The target is a c-SKI SMAD4-binding domain-containing protein.

Target sequence: IVSRESSRVGVVYLHGQPIVSLNMDGKERLCLAQISNTLLKNFSYNEIHNRLRVALGITCVQCTPVQLEVLRKAGAMPSSSRRCGMITKREAERLVHSFLDDVIPPKLPDDFTFRVQHDCGWGCRGAFVPSRYNSSRAKCIKCLICDVYFSPNKFIFHFHKSINSKYNHPDAANFNSWRRHMKLIDEKKQGEIVLNAWEDVKAMFNGGNRRRL

Starting minibinder sequence: MEAFIKLLTPLDLENFLFYYEAFLEERRRNGDDSPDTELRFMKIMFIAFQDADDEEFEEFLRRN

Here is the predicted structure of the unmutated complex.
Amino acid sequence: IVSRESSRVGVVYLHGQPIVSLNMDGKERLCLAQISNTLLKNFSYNEIHNRLRVALGITCVQCTPVQLEVLRKAGAMPSSSRRCGMITKREAERLVHSFLDDVIPPKLPDDFTFRVQHDCGWGCRGAFVPSRYNSSRAKCIKCLICDVYFSPNKFIFHFHKSINSKYNHPDAANFNSWRRHMKLIDEKKQGEIVLNAWEDVKAMFNGGNRRRL
Amino acid sequence: MEAFIKLLTPLDLENFLFYYEAFLEERRRNGDDSPDTELRFMKIMFIAFQDADDEEFEEFLRRN
Repeated sequence: IVSRESSRVGVVYLHGQPIVSLNMDGKERLCLAQISNTLLKNFSYNEIHNRLRVALGITCVQCTPVQLEVLRKAGAMPSSSRRCGMITKREAERLVHSFLDDVIPPKLPDDFTFRVQHDCGWGCRGAFVPSRYNSSRAKCIKCLICDVYFSPNKFIFHFHKSINSKYNHPDAANFNSWRRHMKLIDEKKQGEIVLNAWEDVKAMFNGGNRRRL
Repeated sequence: MEAFIKLLTPLDLENFLFYYEAFLEERRRNGDDSPDTELRFMKIMFIAFQDADDEEFEEFLRRN
């Protein structure tokens, strides 16, 4: 019962490094342990885990015992490891890029904007202008109601109260919390290029919040 | 609190007062007068309106 064709091993190259993959629930997923031990070997488990879960919002899929043994035999993880999370190729690209490369703004037209919203406080909608997003505090979001520009952090505290607005206390523990609260308007109607560009934009300046030596 | 309010533009002050009213209503409904609750609220407001990180908030507290 544990043996089946879905245990076939694949290989995906990230930054020239071969990473073992498995087909899981119809999606190709990469071994996070291997990524951590090769491409991200200079970073601790806690750094990688926090970046993955908190900053990038990635949820791993856990391997079954059969899948773990396949990964061990493929040399993707130490034989002593008892668990391995699996993430998609796109998620792995985001994770590795966030550690190894300076985040480069998406190559978009100078007049391109994302239509965004948040539900913090009484909520608001805005136009996120990537060409204006040149620092962590750049005033790059124009409110669609008052036309005032805000930084991403300030925008999730900006609102226009209406008679039917419901208050949602902002769960904004730190300067980077806006990444959890700001969403594309009509996200499910957006093309893959726009969705990927939005995720790339959200990754920009994530590590540059003034903790630099 | 008074030092923080002096840092706000008129627009930011208006928005702050809406959050402050909501905070006071929540405290009244829950009967929560804890100093930690008030400090946590102040931190969130400082981060929001000063576009600040945690270290900038701690420095503000040391000055005031």

Every structure and outcome here comes from computational prediction, not measurement.

## Positions 44 and 53

Is the I44M and D53T variant predicted to enhance, reduce or preserve affinity? To enhance it. The binder's I44 rests only on the target's F157, while M44 also reaches P170 and A172. A longer, flexible side chain plausibly covers this nonpolar patch better. T53, like D53, only grazes the target, but its contribution cannot be separated out. This design becomes the incumbent, the best so far, on which new substitutions are made.

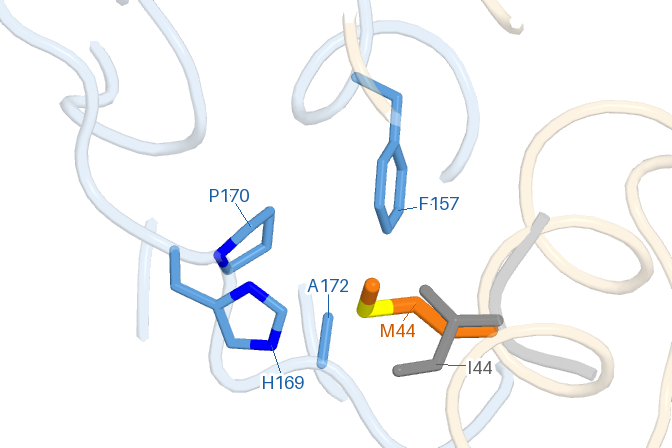
I44M beside target F157, H169, P170 and A172, with the old side chain gray, the new one orange and target residues blue. Only one of the repeated predictions is pictured each time, with dashes for its possible hydrogen bonds; only those that persist from model to model count as bonds in the text.

## Positions 15 and 18

Would N15H with F18N change predicted binding? Yes, it becomes much stronger. In the binder's second helix, H15 keeps the asparagine's contact with target F159, packs against H158, and hydrogen-bonds to both H158 and the F159 backbone. N18 retains the phenylalanine's contacts with target W122 and F159 and adds a hydrogen bond to K161. Binder D12 also gains a salt bridge to target K154. Polar partners seem to suit this partly aromatic surface, and both substitutions carry forward.

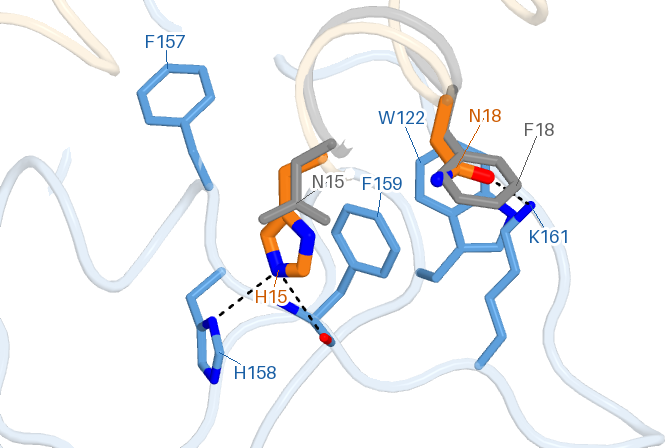
N15H and F18N beside target W122, F157, H158, F159 and K161.

## Positions 11 and 50

Is it true that L11M with Q50M changes predicted binding very little? It is. M11 reaches target F150, where leucine has no stable contact, while position 50 stays unengaged. An added contact need not improve a design, and the incumbent stands.

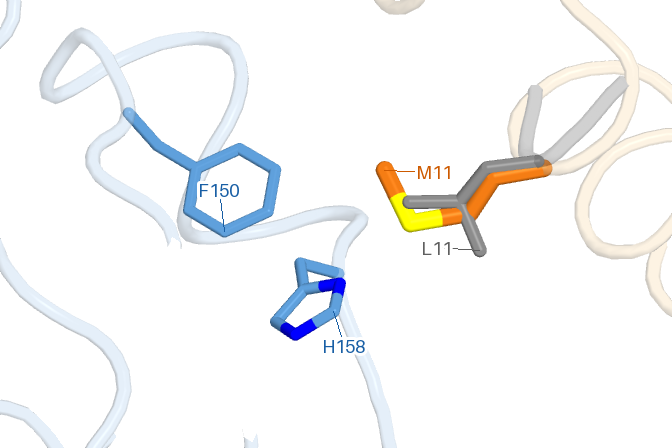
L11M near target F150 and H158.

## Positions 21 and 63

What is your best estimate for E21R with R63N: stronger, weaker or preserved binding? Preserved, by this prediction. Neither position, in the second and fourth helices, holds a contact before or after, which probably explains why their charges matter so little. Neither substitution is kept.

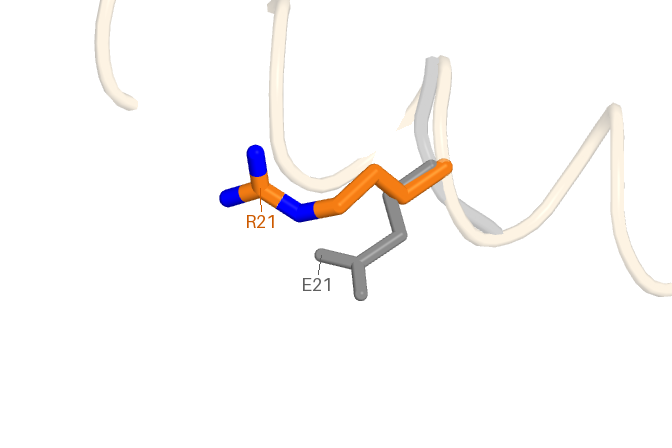
E21R, with no target residue close enough to draw.

## Positions 19 and 56

Does Y19E with E56L reduce predicted affinity? Yes, severely. The incumbent's Y19 nestles among target G121, W122, F157, F159, Y167 and P170 and hydrogen-bonds to the F157 backbone, while its E56 forms a salt bridge with target R137. The variant cannot be placed reliably, so its contacts are unknown. Still, a charged glutamate is probably a poor occupant of an aromatic pocket, and leucine cannot supply a salt bridge.

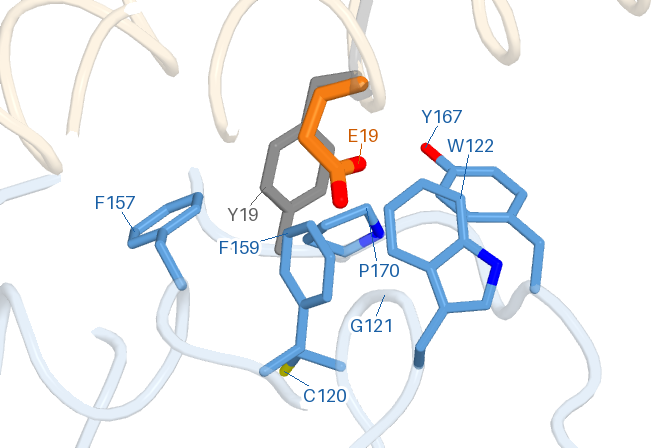
Y19E, laid onto the earlier design's pose, among target C120, G121, W122, F157, F159, Y167 and P170.

## Positions 15 and 54

Any predicted binding benefit from H15V with D54E? None; the pair is a major liability. V15 still touches target F159, but loses H158 and both of histidine's hydrogen bonds. The salt bridge from binder D12 to target K154 disappears too. E54 settles against target N174, which aspartate only brushes, but that apparently cannot offset the losses around position 15.

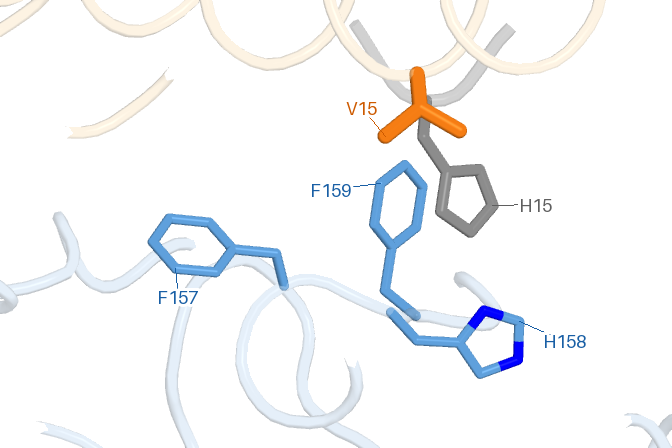
H15V beside target F157, H158 and F159.

## Positions 48 and 56

How would you classify the predicted effect of A48Q with E56F? Strongly affinity-reducing. In the third helix, Q48 keeps alanine's contact with target F157 and extends to K154, while F56 gives up the R137 salt bridge. Binder D51 loses hydrogen bonds to target R137 and S151, and H15 loses its bond to the F159 backbone. Crowding at 48, the missing charge at 56, or both could be responsible.

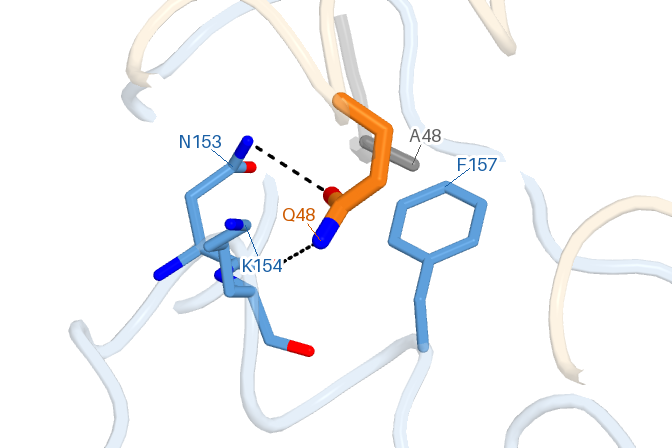
A48Q beside target N153, K154 and F157.

## Positions 18 and 52

Would N18W with A52W bind any differently from the incumbent in the model? Yes, far more weakly. W18 touches the same target residues as asparagine, W122, F159 and K161, but lacks the K161 hydrogen bond. In the binder's loop, W52 makes scarcely any contact, just like alanine. Position 18 appears to favor a small polar group over a ring, though bulk at 52 may also cost something.

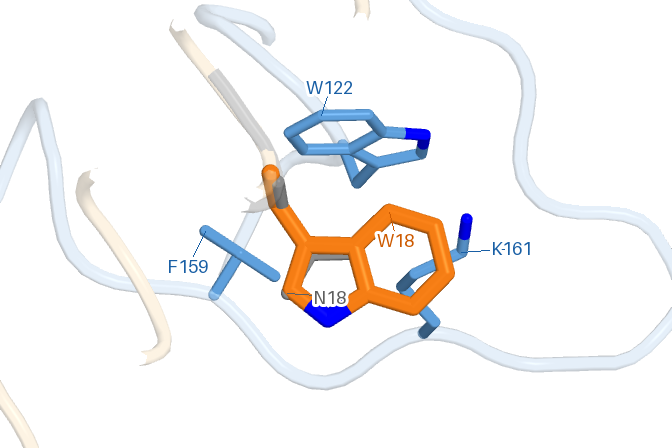
N18W beside target W122, F159 and K161.

## Positions 12 and 15

True or false: D12Y with H15Y barely changes predicted binding? False; it deteriorates sharply. Y12 lies against target K154 but cannot replace aspartate's salt bridge. Y15 keeps the packing on target H158 and F159 and the hydrogen bond to H158, though here it misses the F159 backbone. The lost charge pair is a plausible cause, but either tyrosine could contribute.

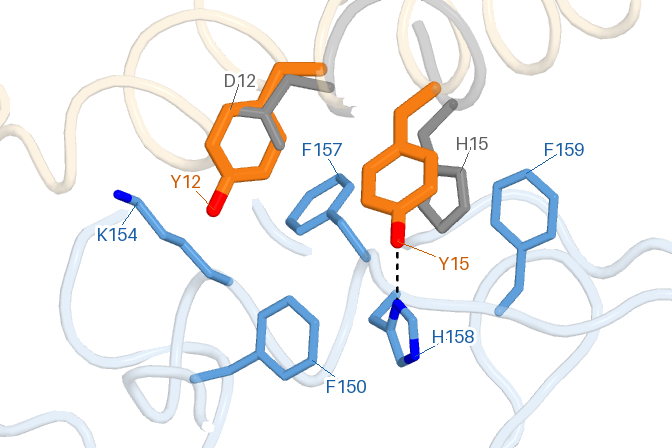
D12Y and H15Y near target F150, K154, F157, H158 and F159.

## Positions 19 and 51

Would you estimate that Y19F with D51G strengthens, weakens or preserves binding? It weakens it greatly, by this estimate. F19 fills the same pocket as tyrosine but has no hydroxyl to bond with the target's F157 backbone. In the loop, G51 keeps only a backbone hydrogen bond to target R137, shedding aspartate's bonds to S151 and N153 and its packing on R137 and K154. Binder H15 and I47 each lose a hydrogen bond as well. Filling the pocket seems insufficient when so many polar links go.

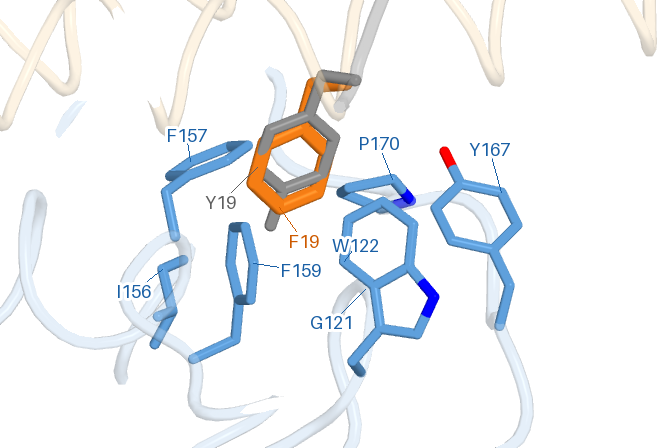
Y19F among target G121, W122, I156, F157, F159, Y167 and P170.

## Positions 47 and 56

Does I47V with E56L lower the computed affinity? Yes, by a wide margin. V47 preserves isoleucine's backbone hydrogen bond to target N153 and contact with N174, and adds F175. L56 loses the R137 salt bridge; binder D54 picks one up, but D51 loses its backbone bond to that arginine. Every design replacing E56 has fared badly, which suggests the glutamate matters, although it is never changed alone.

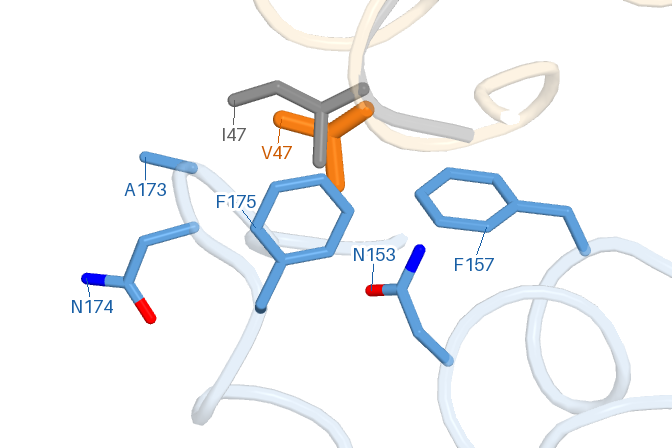
I47V near target N153, F157, A173, N174 and F175.

## Positions 7 and 11

Is any binding benefit expected from L7K with L11M? Yes, a predicted benefit. M11 again reaches target F150, and binder T53 now packs against target F175. Position 7, in the first helix, has no lasting contact as either leucine or lysine. Since L11M was neutral alongside Q50M, the contacts do not fully explain this gain. Both substitutions enter the new incumbent.

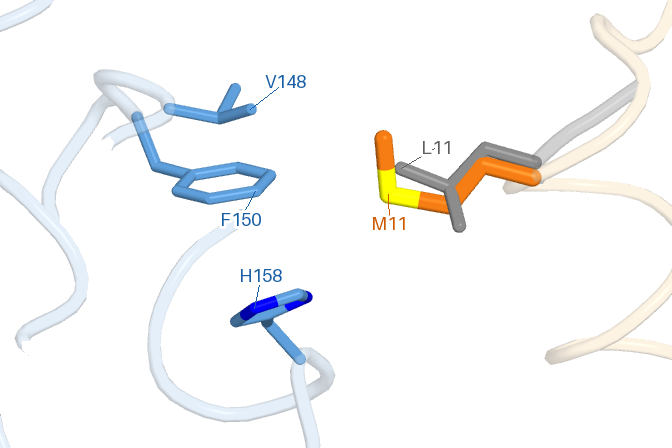
L11M near target V148, F150 and H158.

## Positions 34 and 48

Is S34D with A48G predicted to be affinity-enhancing, affinity-reducing or neutral? Neutral. Loop position 34 stays out of contact. G48 only skims target F157, on which alanine rests, while binder M44 gains contact with target A172 and D51 loses contact with K154. The alanine's methyl group seems dispensable, but the incumbent stays.

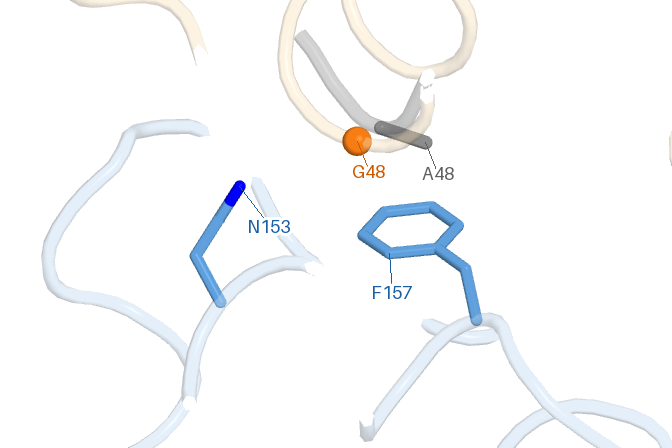
A48G beside target N153 and F157.

## Positions 15 and 44

Would H15Y with M44Y alter modelled binding? Yes, it becomes much weaker. This time Y15 reproduces histidine's contacts, including both hydrogen bonds, yet binder D12 loses its salt bridge to target K154. Y44 abandons methionine's contacts with target F157 and P170 for A172 and A173. The rigid ring may fit that patch poorly, though tyrosine at 15 remains a suspect too.

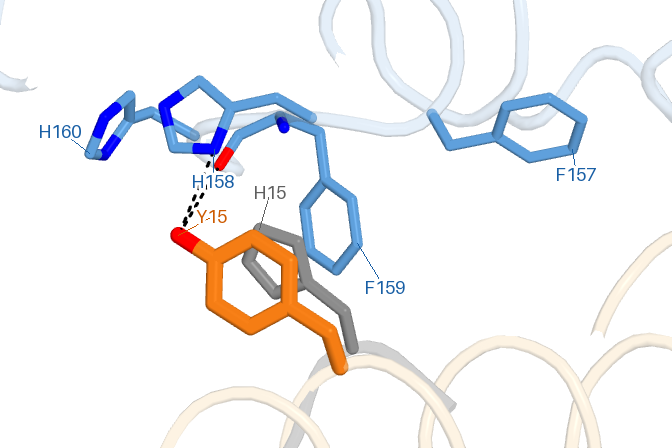
H15Y beside target F157, H158, F159 and H160.

## Positions 48 and 53

Is it true that A48F with T53I has little effect on predicted binding? No, binding deteriorates greatly. F48 still meets target F157, but I53 loses threonine's contact with F175, and the binder shifts position. Its I47 loses the backbone bond to target N153, and its D51 lets go of R137. With glycine tolerated and both glutamine and phenylalanine appearing in poor designs, position 48 probably has little room.

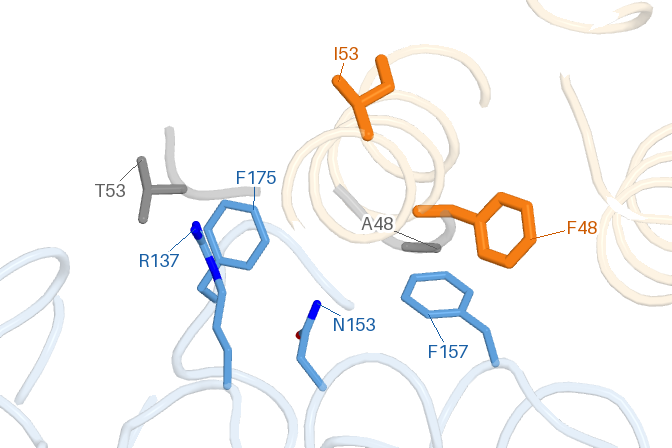
A48F and T53I near target R137, N153, F157 and F175.

## Positions 49 and 51

What is your estimate for F49M with D51N? Greatly weakened binding, by this prediction. The incumbent's F49 only brushes target K154, whereas its D51 engages R137, S151, N153 and K154. No dependable placement emerges for the variant, so new contacts cannot be described. Asparagine removes a negative charge between two positive target residues, a plausible cost, but F49 may also support the binder's own fold.

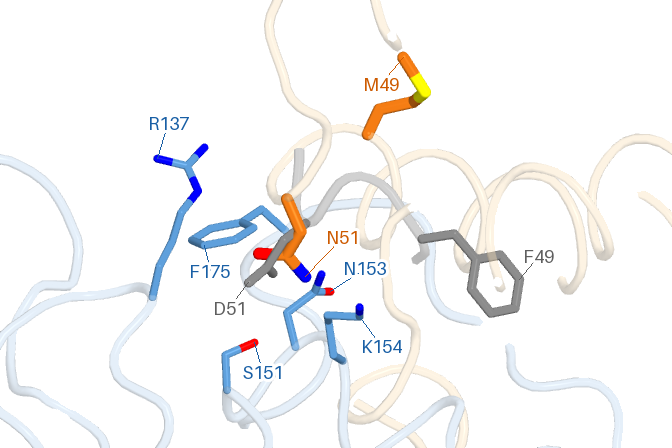
F49M and D51N, laid onto the earlier design's pose, near target R137, S151, N153, K154 and F175.

## What the target asks of a binder

The best design carries L7K, L11M, N15H, F18N, I44M and D53T. It is predicted to bind far better than the starting design, with a confidently modelled interface.

Final sequence: MEAFIKKLTPMDLEHFLNYYEAFLEERRRNGDDSPDTELRFMKMMFIAFQDATDEEFEEFLRRN

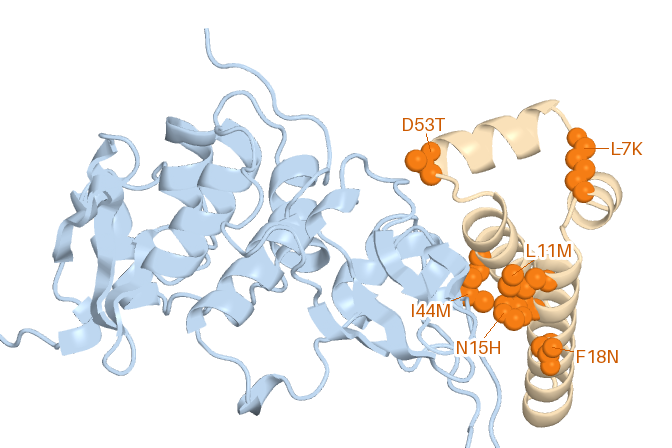
The final complex, with the target pale blue, the binder pale orange and side chains that differ from the start as orange spheres.

Because substitutions come in pairs, preferences at single positions are inferences. On the binder's second helix, the predictions favor tyrosine at 19, filling the target's aromatic pocket and bonding to the F157 backbone. Nearby they favor histidine at 15 for target H158 and F159, asparagine at 18 for K161, and aspartate at 12 for K154. Methionine at 11 reaches target F150, with uncertain benefit.

On the third helix, they favor flexible methionine at 44 against target F157 and P170, isoleucine retained at 47 beside N153 and N174, and a small residue at 48. Beyond it, acidic D51 and E56 engage target R137, with D51 also bonding to S151 and N153, while T53 rests on F175.

The predictions disfavor a charge at 19, aromatic replacements at 12, 15, 18 or 44, bulk at 48, and loss of the acids at 12, 51 or 56. The noncontacting positions 21, 34, 50 and 63 appear tolerant, but offer no gain in these designs.